# Reworking a minibinder's interface with a DUF1508 protein

The starting design was an 83-residue minibinder set against a DUF1508 domain-containing protein from Alphaproteobacteria. All structures and binding outcomes described here were computed, and none was measured.

Target sequence: MATRPYPSFLIYKDAVGEFRWRYQASNTKIIADSGEGYVNKADCQHGIDLVKASANSEVWVTQDAK

Starting binder: SRFRIEVELTPFFANVDVFVNRNDPDLIDAVERAAFAFAREVLRRSGRQVAIDIEPEGGEVDIWAEMPRGFLDEYLRLIRRLN

Predicted starting complex, target first:
Amino acid sequence: MATRPYPSFLIYKDAVGEFRWRYQASNTKIIADSGEGYVNKADCQHGIDLVKASANSEVWVTQDAK
Amino acid sequence: SRFRIEVELTPFFANVDVFVNRNDPDLIDAVERAAFAFAREVLRRSGRQVAIDIEPEGGEVDIWAEMPRGFLDEYLRLIRRLN
């Protein structure tokens, strides 16, 4: 596999052959991931598309986290 | 040797490419099974996912795996036993 730039998303096969994604920052640290595997690559890609479209999503903070 | 290995290190990961000749399907299958078995073992022991990708590349198949750096030597020993 070719060297990839950072930050970037990666879609990969996990230990059981399902698709997952991760997002790595410029220092290569994983700062977000799919949390679970997808049988279909297209569903995994869709998850990435939703995150990319989330610029106006609300941020909620629990009272304990304030 | 029936395959060649390339290693790239990043701050948190080791990336390993194992290139197997397309004319050796038994070895391709063995390397692929070893990679996924290794990924299951890394997940069980550490909670970390090994990323796997398998692609044809010219006259070869490239079996790529990205793992936590501390697992590199163990993976290389596993793969080299298949030679």

The binder's third strand lay beside a target strand, with a backbone hydrogen bond joining binder Ile52 to target Lys13. Nearby, binder Gln49 and Ala51 rested against target Tyr12, while Phe36, Ala39 and Arg40 of the binder's first helix gathered around target Ala15.

Binder Glu8, Asp17, Asp62 and Trp64 held the target's N-terminal tail, and binder Glu66 formed salt bridges with target Arg4 and Arg22. Binder Phe12 and Phe13 met a target loop at Lys29 and Ile30. Each candidate below was made from the baseline, the best design up to that point, and compared with it.

## 1. T10V + F13W + R40E + E66D

T10V + F13W + R40E + E66D was predicted to bind far more weakly, and the baseline stood. No reliable complex could be modelled. Shortening binder Glu66 may have strained its salt bridges, and tryptophan may have crowded target Ile30, but the four effects could not be separated.

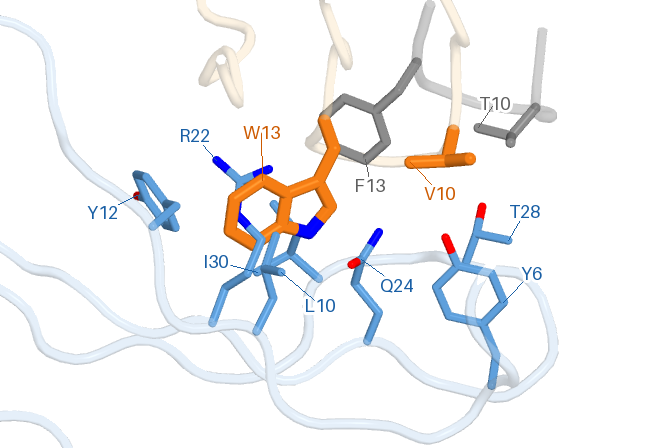
F13W and T10V, laid onto the earlier design's pose near target Gln24, Thr28 and Ile30, with old side chains gray, new ones orange and target residues blue. Here and below, any dashes link polar atoms that lie close in one sampled model; only those that persist from model to model count as bonds in the text.

## 2. F36H + V50H

F36H + V50H brought a large predicted loss and was dropped. Binder Phe36 had lain against target Lys13 and Ala15, while Val50 only grazed that region. The candidate had no convincing placement, perhaps because polar histidines were poor substitutes for two hydrophobic side chains.

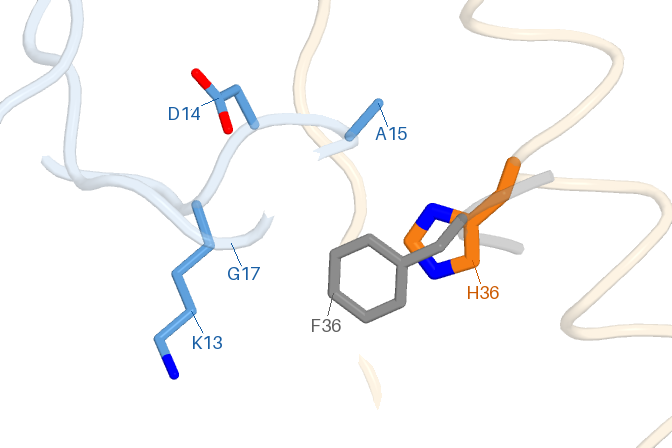
F36H beside target Lys13, Asp14 and Ala15.

## 3. A51G + E66L

A51G + E66L was predicted to destabilize the complex severely and was set aside. Its binding geometry was uncertain. Glycine removed the methyl group that had touched target Tyr12, and leucine could not form salt bridges with target Arg4 and Arg22, so either replacement could have been costly.

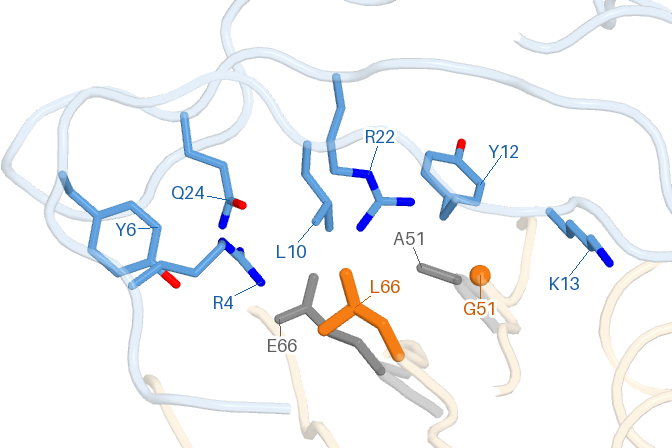
E66L and A51G with target Arg4, Tyr12 and Arg22.

## 4. E8Q + F36Y + L43Y + A51H

The predicted effect of E8Q + F36Y + L43Y + A51H was strongly negative, leaving the baseline unchanged. Three side chains grew near target Tyr12 to Ala15, and the binder's hydrogen-bond partner for target Thr3 lost its charge. Crowding was plausible, though there was no dependable structure to show it.

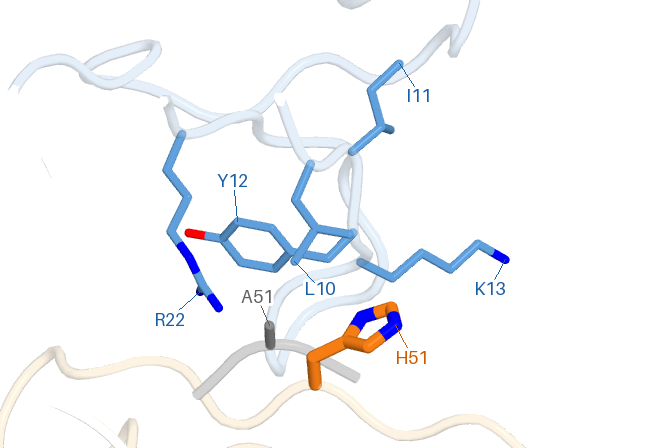
A51H near target Leu10, Tyr12 and Arg22.

## 5. F13T

With F13T alone, the binder was predicted to bind more weakly, so phenylalanine stayed. Its ring, on the second strand, had covered target Ile30. The candidate could not be placed with confidence, but threonine was probably too short to supply the same contact.

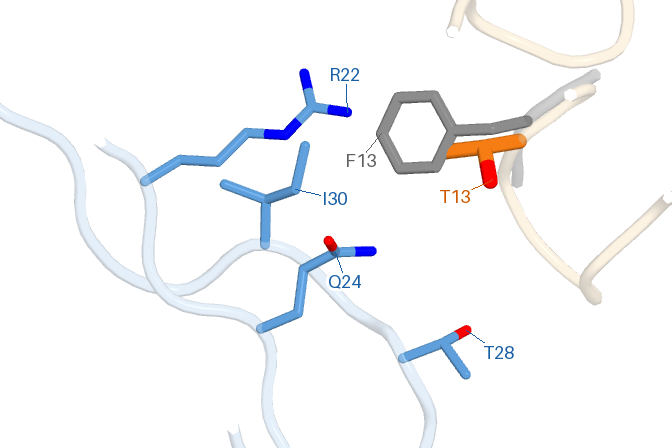
F13T near target Gln24, Thr28 and Ile30.

## 6. F12Y

F12Y left predicted binding essentially unchanged and was not adopted. In this binder loop, tyrosine leaned on target Lys29 just as phenylalanine had. The ring apparently did the work, with no evident use for the added hydroxyl.

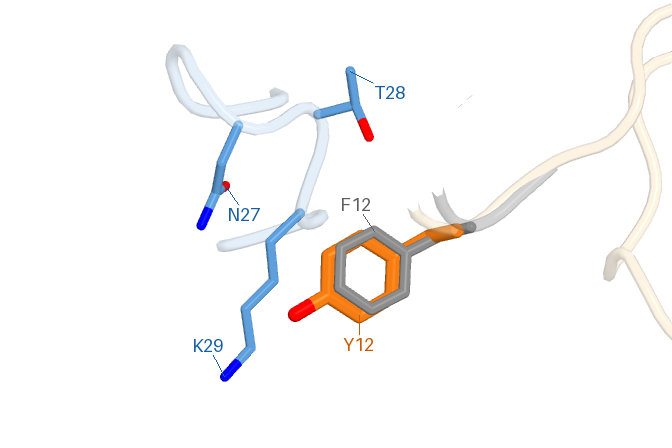
F12Y beside target Asn27, Thr28 and Lys29.

## 7. E8K + A51Y

A large predicted loss followed E8K + A51Y, and neither was kept. The pair reversed a charge beside target Thr3 and put a bulky ring where alanine had met target Tyr12. No trustworthy arrangement emerged, but as in candidate 4, limited room at binder position 51 was a possible cause.

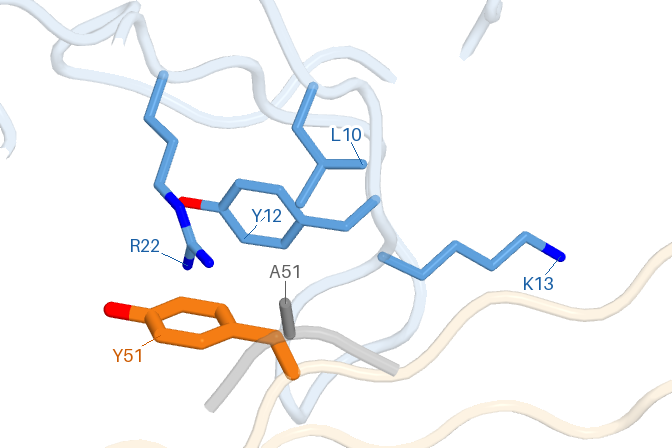
A51Y near target Leu10, Tyr12 and Arg22.

## 8. F13H

F13H was predicted to bind more tightly and became the baseline. Histidine preserved the contact with target Ile30 and added hydrogen bonds to target Gln24 and the backbone of Thr28. Binder Thr10 also gained a hydrogen bond to target Thr28, and binder Phe12 reached target Asn27.

Histidine offers a flat ring with polar nitrogens, which seemed to suit this partly polar patch. Phenylalanine had supplied only the ring, and threonine polarity without a ring.

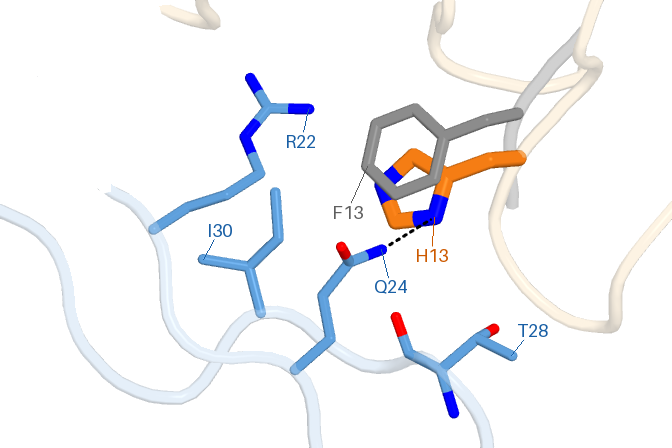
F13H with target Gln24, Thr28 and Ile30.

## 9. F12L + E66Q

F12L + E66Q was predicted to destabilize the complex greatly and was discarded. Leucine removed the ring beside target Asn27 and Lys29. Glutamine could in principle have preserved binder Glu66's hydrogen bond to target Gln24, but not its salt bridges. With no reliable model of the complex, both remained suspects.

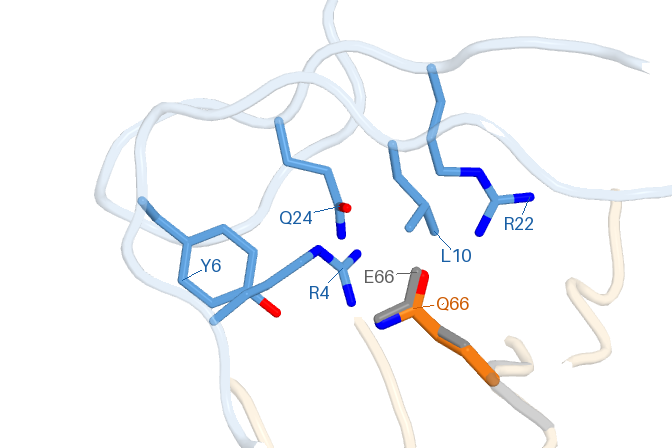
E66Q, laid onto the earlier design's pose, with target Arg4, Arg22 and Gln24.

## 10. F12K

F12K by itself caused a large predicted loss, and the baseline held. Lysine found no lasting partner where phenylalanine had touched target Asn27 and Lys29, and binder Thr10 and Pro11 lost their hold on target Thr28. Removing the ring, perhaps compounded by repulsion from target Lys29, appeared to loosen the neighboring residues too.

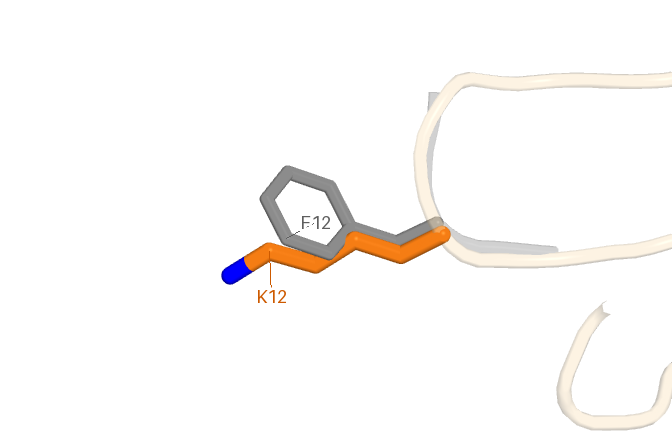
F12K with the old binder laid onto the new pose, where no target residue was close enough to draw.

## 11. T10H + P11A + F12W + W64L

T10H + P11A + F12W + W64L was predicted to bind much more weakly and was not retained. It altered three consecutive binder residues facing target Asn27 to Lys29, and removed the ring lying against target Met1 and Leu10. The binder's position was unresolved, and no single replacement could be blamed.

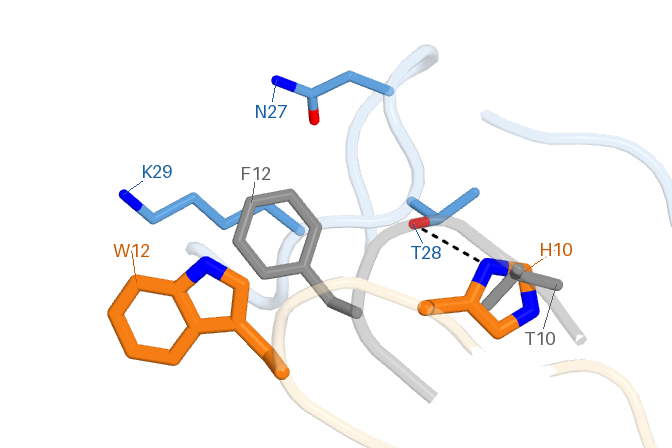
F12W and T10H near target Asn27, Thr28 and Lys29.

## 12. E6R + F12W

E6R + F12W gave a predicted gain, and both joined F13H in the baseline. On the binder's first strand, Glu6 had lacked a steady partner, whereas Arg6 hydrogen-bonded to the backbone of target Met1. Binder Trp12 spread across target Asn27, Thr28 and Lys29, with a backbone hydrogen bond to Thr28.

Either replacement could have driven the gain. F12W had also appeared in candidate 11, a reminder that a group's outcome need not apply to each member.

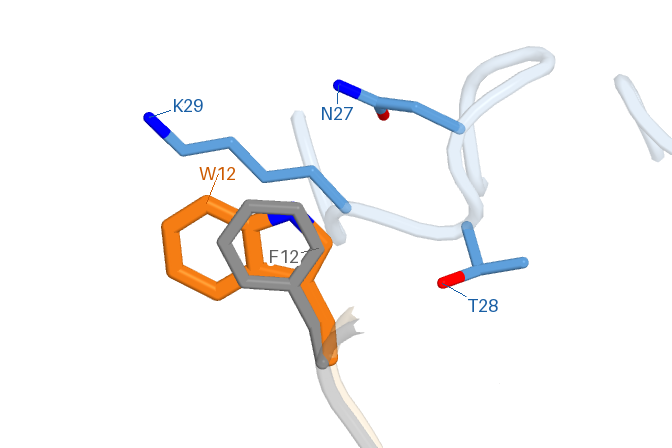
F12W beside target Asn27, Thr28 and Lys29.

## 13. W12R + N15R + R40T + E66A

For W12R + N15R + R40T + E66A, the predicted effect was sharply negative, and none was carried forward. No credible complex emerged. Among other changes, the candidate put a positive charge near target Lys29 and removed the acid paired with target Arg4 and Arg22, both plausible liabilities.

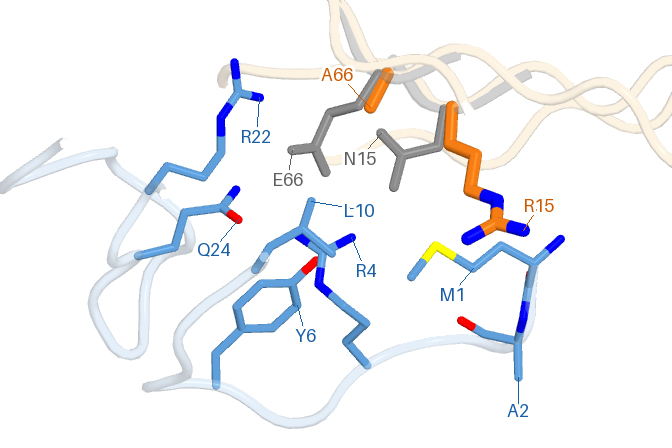
E66A and N15R, laid onto the earlier design's pose, near target Arg4, Tyr6 and Arg22.

## 14. I52W

I52W was predicted to bind far more weakly, so isoleucine remained. In this baseline, the third-strand residue only brushed target Tyr12 and Lys13, and tryptophan merely skimmed Lys13. Farther away, binder Trp12 lost its contact with target Asn27, and both Trp12 and His13 lost hydrogen bonds to target Thr28. The local contacts did not explain the loss, though the larger ring may have shifted how the binder sat.

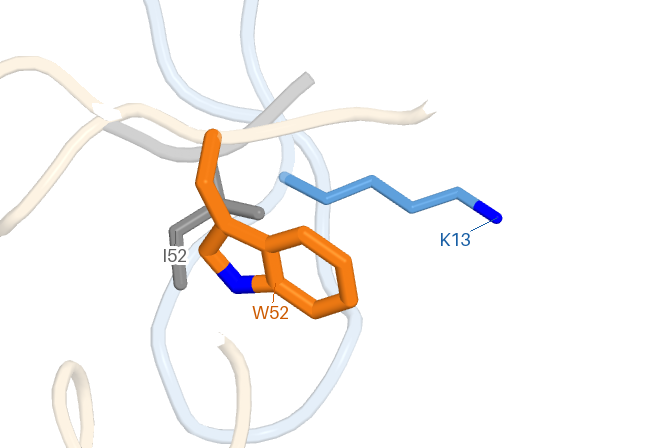
I52W beside target Lys13.

## 15. P11M + F36N + R40F + D53G

P11M + F36N + R40F + D53G produced a large predicted loss and was dropped. Binder Pro11 had rested on target Thr28, and binder Phe36 and Arg40 on target Ala15. Disturbing both patches while putting flexible glycine into a strand may have been too much, but the modelled complex was too uncertain to tell.

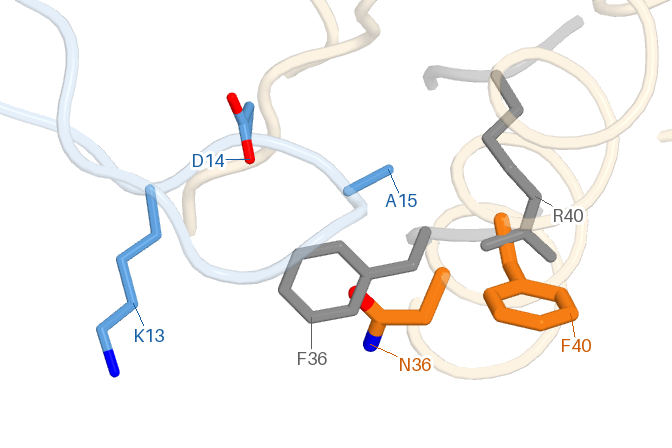
F36N and R40F near target Lys13, Asp14 and Ala15.

## 16. W64F

W64F was predicted to stabilize the complex and entered the baseline. The smaller ring on the fourth strand kept its contact with target Met1 but gave up Leu10. Elsewhere, binder Gln49 gained a hydrogen bond to the backbone of target Ala15, binder Ile52 recovered its backbone bond with target Lys13, and binder Asp53 met target Met1. Trimming the ring may have let the neighboring strands settle together.

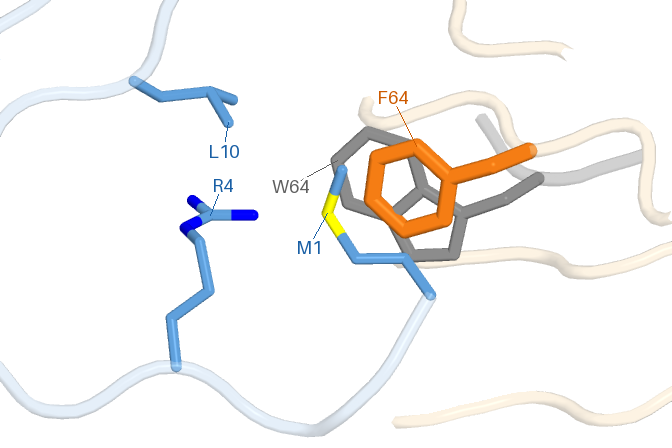
W64F with target Met1, Arg4 and Leu10.

## 17. R48Q + D53I + E57R + D73R

The predicted effect of R48Q + D53I + E57R + D73R was positive, and all four passed into the baseline. Binder Asp53 had touched only target Met1, whereas Ile53 lay against Met1, Leu10 and Tyr12, a hydrophobic patch better matched to a branched hydrocarbon than to a carboxylate.

Binder Arg57 only grazed target Met1 and Ala2, and positions 48 and 73 made no persistent contact before or after. D53I was thus the likeliest contributor, although it was never tested alone.

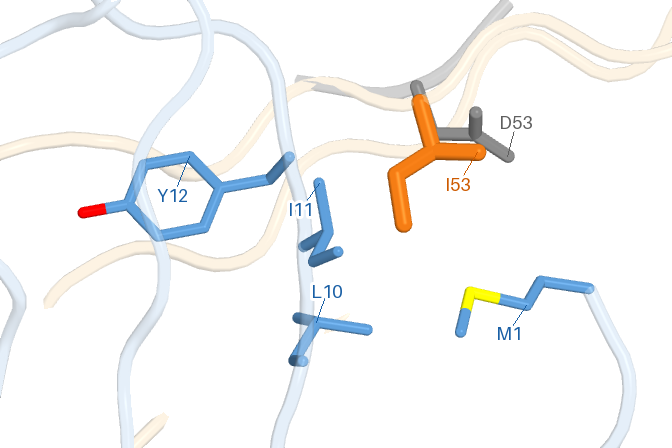
D53I with target Met1, Leu10 and Tyr12.

## 18. N15F + R40E + A51I + I53T

N15F + R40E + A51I + I53T was predicted to bind much more weakly and was set aside. It added a ring near target Arg4 and Tyr6, reversed a charge beside Ala15, enlarged the side chain facing Tyr12 and brought a hydroxyl to the hydrophobic patch. Lacking a dependable structure, their contributions stayed unclear.

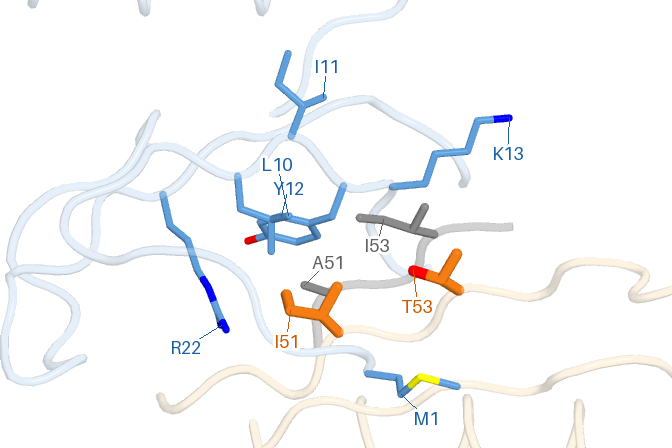
A51I and I53T near target Met1, Leu10 and Tyr12.

## The resulting design

Candidate 17 was the best overall, carrying E6R + F12W + F13H + R48Q + D53I + E57R + W64F + D73R. It was predicted to bind far more tightly than the starting design, and its interface was modelled with confidence.

Final binder: SRFRIRVELTPWHANVDVFVNRNDPDLIDAVERAAFAFAREVLRRSGQQVAIIIEPRGGEVDIFAEMPRGFLREYLRLIRRLN

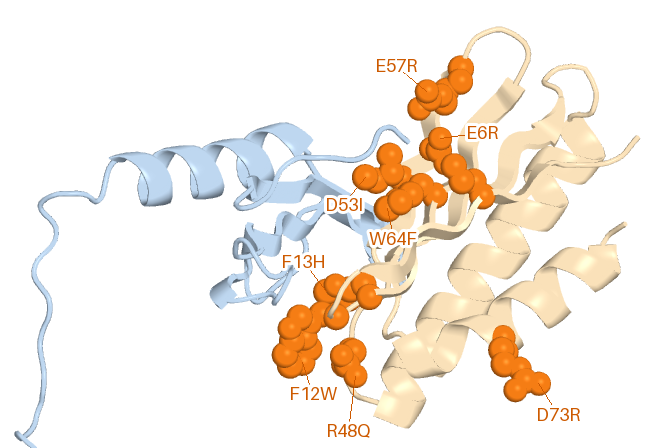
The whole final complex, with the target pale blue, the binder pale orange and side chains that differ from the start as orange spheres.

## What this target wants from a binder

Along target Gln24 to Ile30, the predictions favored an aromatic ring at binder position 12 and histidine at 13, which combined packing with hydrogen bonding. Binder Thr10 and Pro11 supported them at target Thr28. Around target Met1, the favored design used phenylalanine at 64 and isoleucine at 53, the latter also reaching target Leu10 and Tyr12. Binder Arg6, Asp17 and Asp62 hydrogen-bonded to the Met1 backbone.

The predictions also favored keeping binder Glu66 opposite target Arg4 and Arg22, small Ala51 against target Tyr12, and helical Phe36 and Arg40 by target Lys13 and Ala15. That evidence was less direct, since those positions changed only alongside others. The clearest things to avoid, each a predicted loss on its own, were lysine at binder position 12, threonine at 13 and tryptophan at 52, where the binder's backbone paired with the target's strand.